User: My target is an ABM domain-containing protein from Francisella, possibly just one domain of it, and my binder is a nanobody.

Target sequence: MSEKIIVFVRLDSKNGRNSELYELAKKLIEPINSELGCIHYELGCNKDGTVFEVITFTDENSHKVHMDSKHVQNFLAEIKDLDVEIEIEKFKACT

Starting nanobody: QVQLVESGGGVVQAGGSLRLSCAASGSNFSIINMAWYRQAPGNVRRLVAAISAGGGGPNYEDSVRGRFTISRDNAENTVSLQMNSLKPEDTAIYYCNVFVLEEDTGIMRNSWGQGTQVTVSS

The two are predicted to dock like this:
């Protein structure tokens, strides 16, 4: 029985382009929700425009598959000019 | 902070080969993604090749597929781009790019190299 992995992500454009960052992140909603190992995905932002994601994976391998996916790699390529800082915190689900 | 050192650029005849190298240095980091971009004069910077932390399926721009090979050495924190069958259209400044995770803070950052010139003469 594999442990679920919960990932919190905070994304912030250090050059003030969070609106563009959010529009690019919206492109991830459908392909992430289509991943076999993705249980739950939420995308949001705060009043300052900081972008947040919460993703639950079935196991750690599913998280690795997600990180290696074409849609994630394309997103990382698209944000390279936005000077993005990404904070990631992973949790194993307590069972 | 992670520092990037690029090498291997230069002038070569069409049909020739070059190998670019990019070494990342710093303390307590993991490389999430390494990529090569290129920029010809008057054009935007475009992806050439990228490779993920797990080494999963390298991605290539269509025009270089089959001619260029991206590889990484995790022990040396180095990414390389083997460029074979070079064409004048490959002339550009090539930039190393990495996303790294700082292990102490959980912060992932994007870093660019200074660029290295590749010139392919007819």
């Amino acid at each position: 029985m594999s442990e679920k992995i919960i990932v919190f992500v905070r994304l912030d454009s250090k050059n003030g382009r969070n609106s563009e960052l959010y529009e690019l992140a919206k492109k991830l909603i459908e392909p992430i929700n289509s991943e076999l190992g993705c249980i739950h995905y939420e995308l949001g932002c705060n009043k300052d425009g900081t972008v947040f994601e919460v993703i639950t994976f079935t196991d750690e391998n599913s998280h690795k598959v997600h990180m290696d996916s074409k849609h994630v790699q394309n997103f990382l390529a698209e944000i390279k000019d936005l000077d993005v800082e990404i904070e990631i915190e992973k949790f194993k689900a307590c069972t | 902070q992670v520092q990037l050192v690029e090498s291997g650029g230069g002038v070569v005849q069409a049909g020739g080969s070059l190998r670019l190298s990019c070494a990342a240095s710093g303390s307590n980091f993991s490389i999430i993604n390494m990529a090569w971009y290129r920029q010809a004069p008057g054009n935007v910077r475009r992806l050439v090749a990228a490779i993920s932390a797990g080494g999963g399926g390298p991605n290539y721009e269509d025009s270089v597929r089959g001619r260029f090979t991206i590889s990484r050495d995790n022990a040396e924190n180095t990414v390389s781009l083997q460029m074979n069958s070079l064409k004048p259209e490959d002339t550009a400044i090539y930039y190393c790019n990495v996303f790294v995770l700082e292990e102490d803070t959980g912060i992932m950052r994007n870093s660019w190299g200074q660029g290295t010139q590749v010139t392919v003469s007819s």

What is the site like?

Advisor: It spans a mostly helical stretch of the target, from Met67 to Asp81, and a strand from Val84 to Glu89. Numbering is sequential along each chain, with no antibody scheme. Every structure and outcome here is a model's prediction, not a laboratory measurement.

User: What does G56N/F99W/L101F do to the starting nanobody?

Advisor: It is predicted to strengthen binding and becomes the current lead. The starting design cannot be placed reliably on the target. Now Trp99 in CDR3 lies against target Leu76, Ile79 and Ile86 and hydrogen-bonds to the Leu76 backbone. Binder Phe101 meets target Ile88, and Asn56 in CDR2 bonds to the backbone of target Asp68. Aromatic rings plausibly suit this hydrophobic patch, though no edit is isolated.

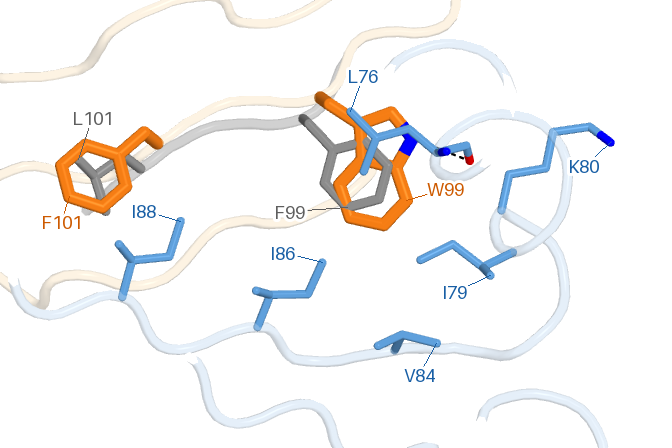
F99W/L101F, with old side chains gray, new ones orange, and target residues, including Leu76, Ile79, Ile86 and Ile88, blue. Here and below, any dashes link polar atoms that lie close in one sampled model; some don't hold up in repeat predictions, and the text doesn't count them.

User: And S52G, in CDR2?

Advisor: Predicted binding is weaker, so Ser52 stays. The serine rests against target Gln73, and with glycine the model finds no dependable binding arrangement. Losing that contact or loosening the loop could be responsible.

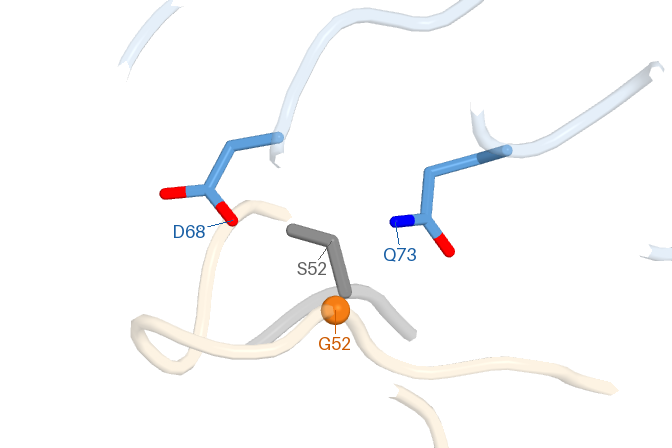
S52G with target Asp68 and Gln73.

User: What about W99R?

Advisor: That is a large predicted loss, and Trp99 is retained. The variant has no reliable placement. Arginine probably cannot replace a broad ring against target Leu76, Ile79 and Ile86, where its charge would be costly to bury.

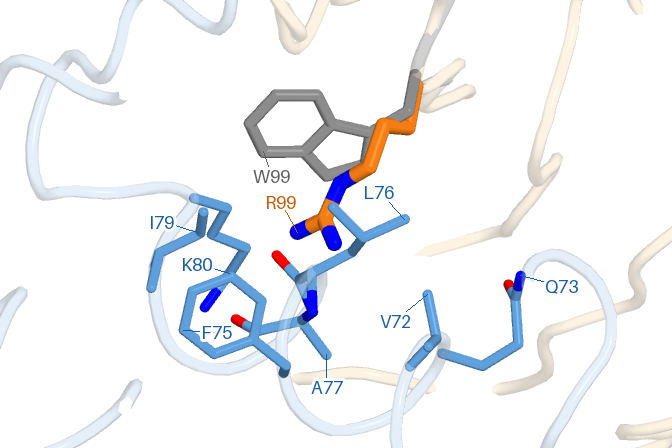
W99R laid onto the earlier design's pose, with target residues including Leu76, Ile79 and Lys80.

User: How does N33G/N110G fare?

Advisor: Predicted binding is about the same, and the current lead stands. In CDR1, Asn33's hydrogen bond to target Gln73 dwindles to a glancing contact, while in CDR3, Asn110's contact with target Lys80 disappears. The backbone of binder Ile32 gains a bond to Gln73, which may compensate.

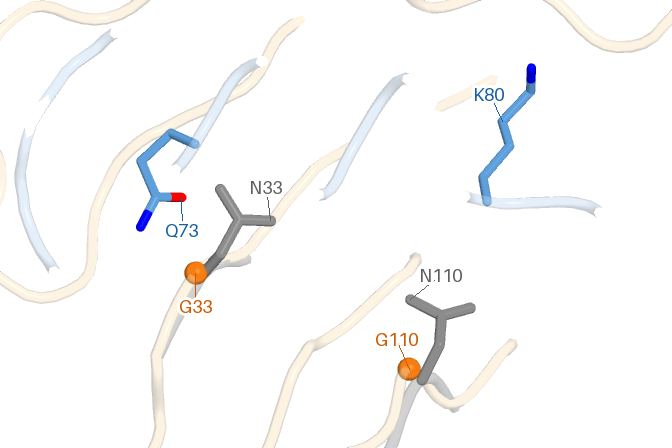
N33G/N110G with target Gln73 and Lys80.

User: What happens with S52D?

Advisor: The model sees essentially no change in binding, so the edit is not kept. Where serine sits against target Gln73, aspartate only grazes it and target Asp68. Binder Gly54 loses its backbone hydrogen bond to Asp68, while binder Asn97 gains a bond to target Lys80, perhaps an even trade.

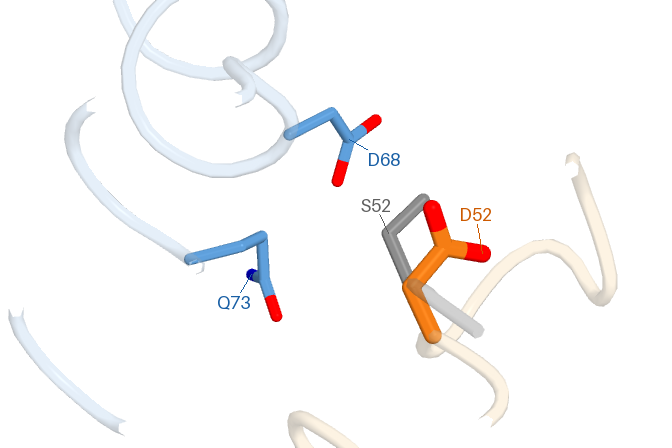
S52D with target Asp68 and Gln73.

User: And N33Q?

Advisor: This variant is more likely to bind, by the model, and becomes the current lead. Asparagine already hydrogen-bonds to target Gln73. Glutamine bonds to both its side chain and backbone, nestles against it, and also bonds to target Lys80. The extra methylene seems to supply useful reach. Elsewhere, the binder's Ile32 backbone bonds to Gln73, and its Asn97 and Trp99 pick up contacts with Lys80.

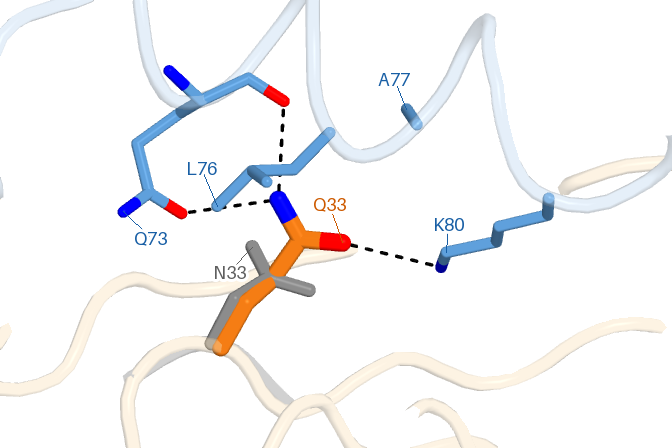
N33Q with target Gln73, Leu76, Ala77 and Lys80.

User: What comes of G54S/G106R?

Advisor: A large predicted gain, and both edits carry forward. In CDR2, Ser54 hydrogen-bonds to target Asp68 through its side chain, where glycine uses its backbone. In CDR3, Arg106 preserves the backbone pairing with target Ile88 and adds a salt bridge to target Glu89. A hydroxyl and a positive charge both suit acidic partners, so either edit could matter.

Other contacts shift too. Binder Ser52 bonds to Asp68, binder Asn110 bonds to the backbone of target Lys80, and binder Gln33 meets target Leu76, although some other bonds to target Gln73 and Lys80 disappear.

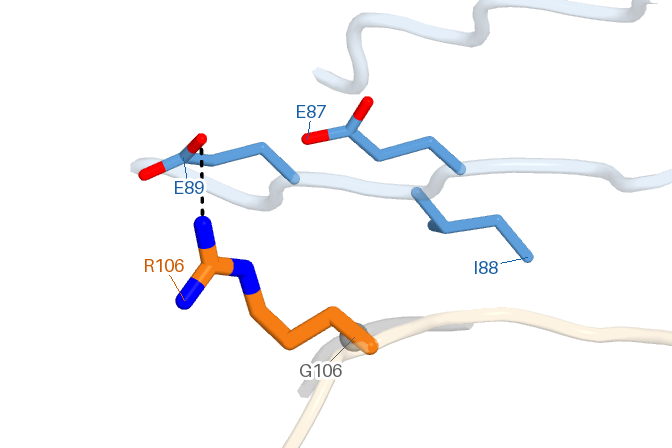
G106R with target Glu87, Ile88 and Glu89.

User: How about N28G/A53G?

Advisor: Predicted binding is stronger, making this the current lead. Position 28 in CDR1 has no lasting target contact before or after, and position 53 in CDR2 gives up a faint one with target Asp68. Binder Ile32 regains its backbone bond to target Gln73, but the edited residues' own contacts do not explain the result.

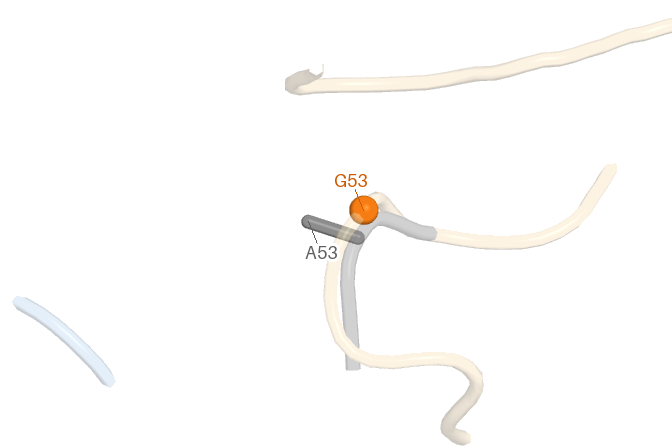
A53G, with no target residue close enough to draw.

User: What does S54D/F101G do?

Advisor: It is predicted to weaken binding sharply and is dropped. Binder position 54 trades a hydrogen bond to target Asp68 for a negative charge beside it, and Gly101 has no ring to cover target Ile88. The binder also loses Ser52's bond to Asp68 and Arg106's salt bridge to target Glu89. Repulsion and lost hydrophobic contact are both plausible causes.

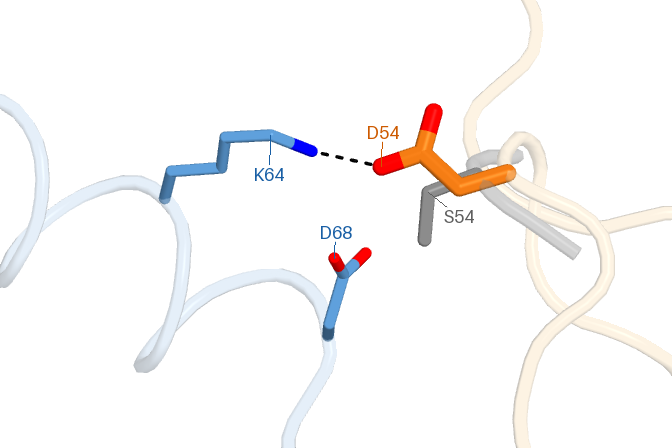
S54D with target Lys64 and Asp68.

User: And Q33S/I51Y?

Advisor: By the model, this variant is far less likely to bind, so neither edit stays. Binder Ser33 only brushes target Gln73, lacking glutamine's hydrogen bonds there and its contact with target Leu76. In CDR2, Tyr51 loses isoleucine's slight touch on Gln73. Binder Asn110 now leans on target Lys80 without bonding to its backbone. Serine may be too short, though the bulky tyrosine could also disturb the loop.

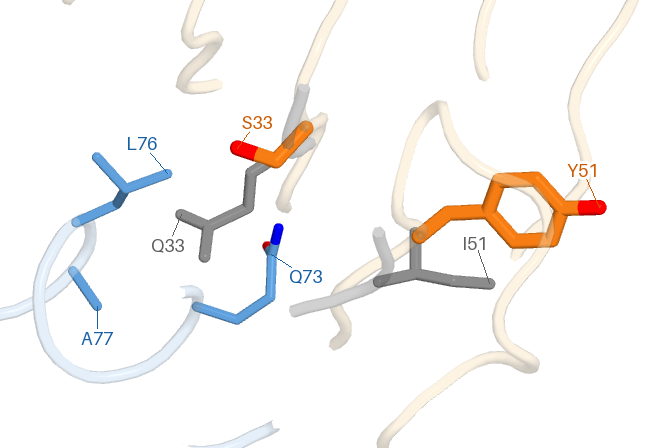
Q33S/I51Y with target Gln73, Leu76 and Ala77.

User: What about G57T/P58I?

Advisor: The pair is predicted to strengthen binding and joins the current lead. Neither original CDR2 residue keeps contact with the target. Thr57 hydrogen-bonds to the side chain and backbone of target Asp68 and fits against target Lys70 and Gln73, while binder Ile58 stays out of contact. The contacts point to threonine's hydroxyl and methyl, but removing proline may also reshape the loop.

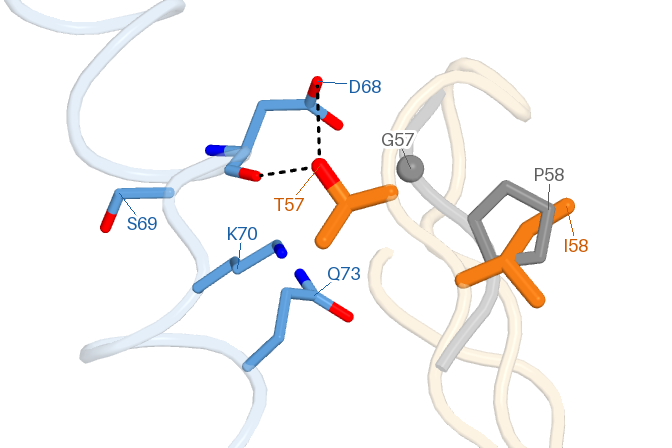
G57T/P58I with target Asp68, Ser69, Lys70 and Gln73.

User: How does R109E/N110L, in CDR3, compare?

Advisor: Predicted binding is weaker, and the current lead holds. Binder Glu109 loses arginine's salt bridge to target Glu85, as expected from reversing the charge. Binder Leu110 touches target Lys80 but cannot make asparagine's hydrogen bond to its backbone. Farther off, binder Thr57 loses its bond to the side chain of target Asp68, and binder Met108 leaves target Met67.

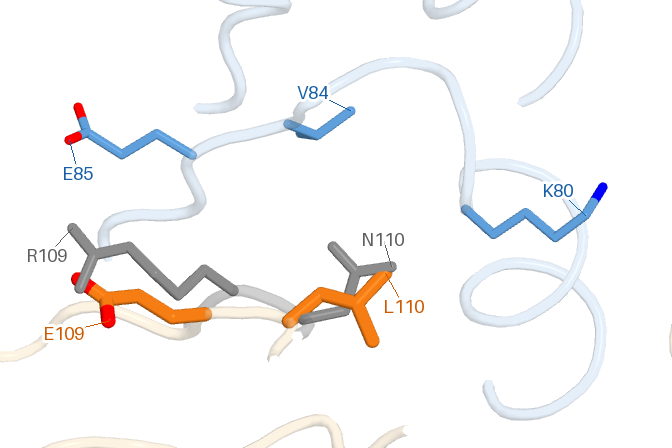
R109E/N110L with target Lys80, Val84 and Glu85.

User: And N56G/R106K?

Advisor: It leaves predicted binding about level and is not adopted. Binder position 56 only skims target Asp68 with either residue, and Lys106 keeps the backbone pairing with target Ile88. Asn56's earlier hydrogen bond and Arg106's salt bridge are not evident in the current lead, so there may be little to lose.

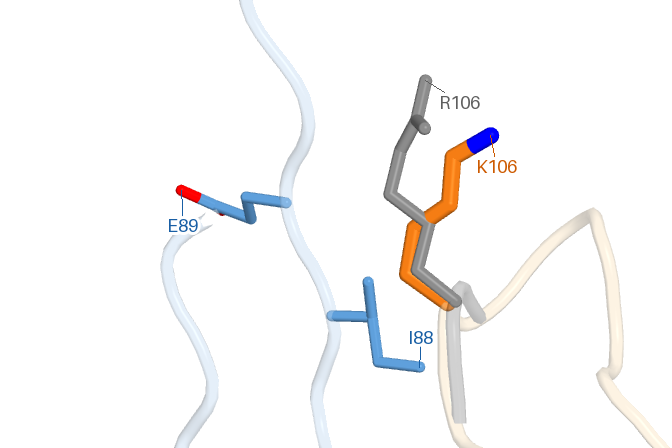
R106K with target Ile88 and Glu89.

User: What follows from S52E/T57N?

Advisor: A predicted loss, so both edits are set aside. Binder Glu52 still touches target Gln73, but replaces serine's hydrogen bond to target Asp68 with a nearby like charge. Binder Asn57 keeps only the bond to Asp68's backbone. Repulsion may contribute, although aspartate at 52 is tolerated in an earlier variant, where it hardly reaches Asp68 and displaces no Ser52 hydrogen bond.

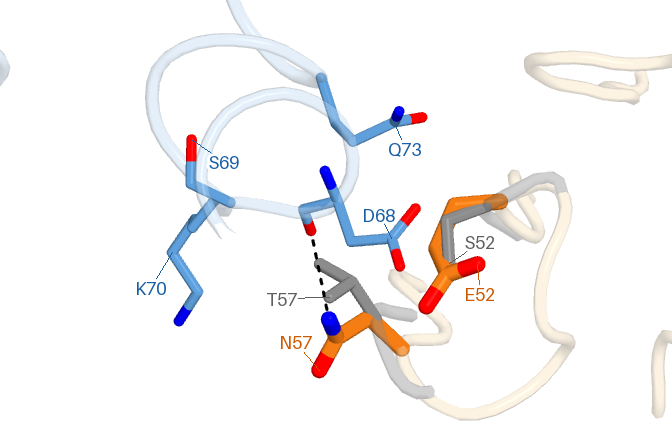
S52E/T57N with target Asp68, Ser69, Lys70 and Gln73.

User: What about S52H/T57Y?

Advisor: Predicted binding is much weaker, leaving the current lead in place. Binder His52 bonds to the backbone of target Met67, and binder Tyr57 lies against target Lys70 and Gln73, but neither keeps the hydrogen bonds to target Asp68. Binder Ile32 and Gln33 also lose bonds to Gln73, suggesting that the larger rings push CDR1 out of position.

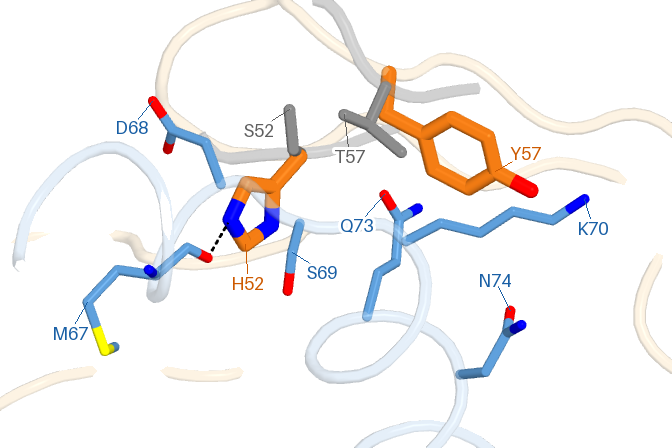
S52H/T57Y with target residues including Met67, Asp68, Lys70 and Gln73.

User: How does Q33L/W99V/N110Y turn out?

Advisor: It is predicted to weaken binding greatly and is discarded. Binder Leu33 touches target Gln73 and Leu76 without glutamine's hydrogen bonds. Binder Val99 scarcely reaches Leu76 and loses target Ile79 and Ile86. Binder Tyr110 bonds to the backbone of Leu76 instead of target Lys80, and the salt bridge to target Glu85 disappears. Both polar bonds and hydrophobic coverage suffer, so no single edit can be blamed.

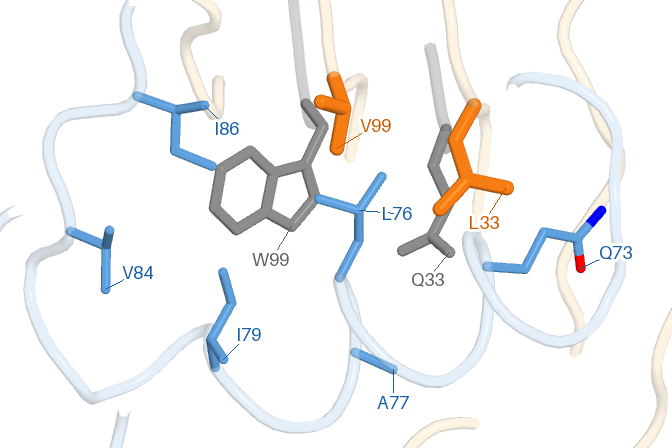
Q33L/W99V with target residues including Gln73, Leu76, Ile79 and Ile86.

User: And Q33I/R109K/N110Q?

Advisor: The model makes this variant much less likely to bind, and it is not kept. Binder Ile33 touches target Gln73 and Leu76 but has no side-chain group for hydrogen bonding. Binder Lys109, though positive, loses the salt bridge to target Glu85, while binder Gln110 preserves the bond to the backbone of target Lys80. The lost polar contacts at 33 and 109 are the likelier causes.

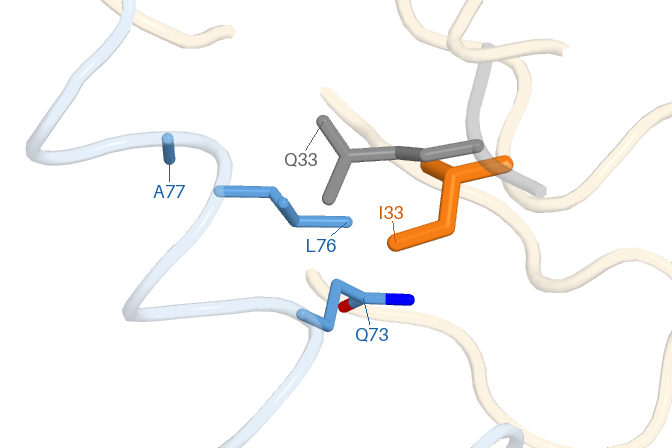
Q33I with target Gln73, Leu76 and Ala77.

User: Which design is best overall?

Advisor: The current lead, carrying N28G/N33Q/A53G/G54S/G56N/G57T/P58I/F99W/L101F/G106R. Its predicted binding is far stronger than the starting design's, and its interface is modelled with confidence.

Final nanobody: QVQLVESGGGVVQAGGSLRLSCAASGSGFSIIQMAWYRQAPGNVRRLVAAISGSGNTINYEDSVRGRFTISRDNAENTVSLQMNSLKPEDTAIYYCNVWVFEEDTRIMRNSWGQGTQVTVSS

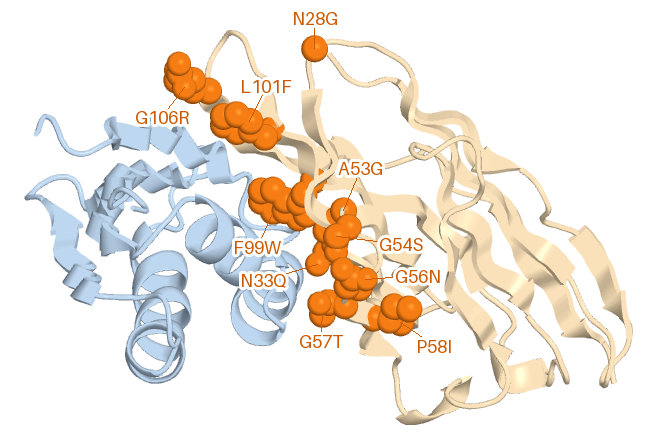
The whole final complex, with the target pale blue, the binder pale orange, and side chains that differ from the start as orange spheres.

User: What does this target want from a binder?

Advisor: The predictions favor large hydrophobic side chains in CDR3: Trp99 against target Leu76, Ile79 and Ile86, and Phe101 against target Ile88. Binder Met108, never edited, covers the same patch, and the binder's backbone at 106 and 108 pairs with the target strand. Nearby, they favor arginine at binder position 109 for target Glu85, and an amide at binder position 110 for the backbone of target Lys80.

Along the helical stretch, they favor hydrogen bonding from side chains of suitable length: binder Gln33 for target Gln73, and the small hydroxyl-bearing binder residues Ser52, Ser54 and Thr57 around target Asp68.

They disfavor acids pressed close to Asp68 and, on the binder, bulky rings at 52 and 57, hydrophobic replacements for Gln33, and losing the aromatics at 99 and 101 or the arginine at 109. Of these warnings, only the one about Trp99 rests on an isolated edit; the others are inferred from edits made together.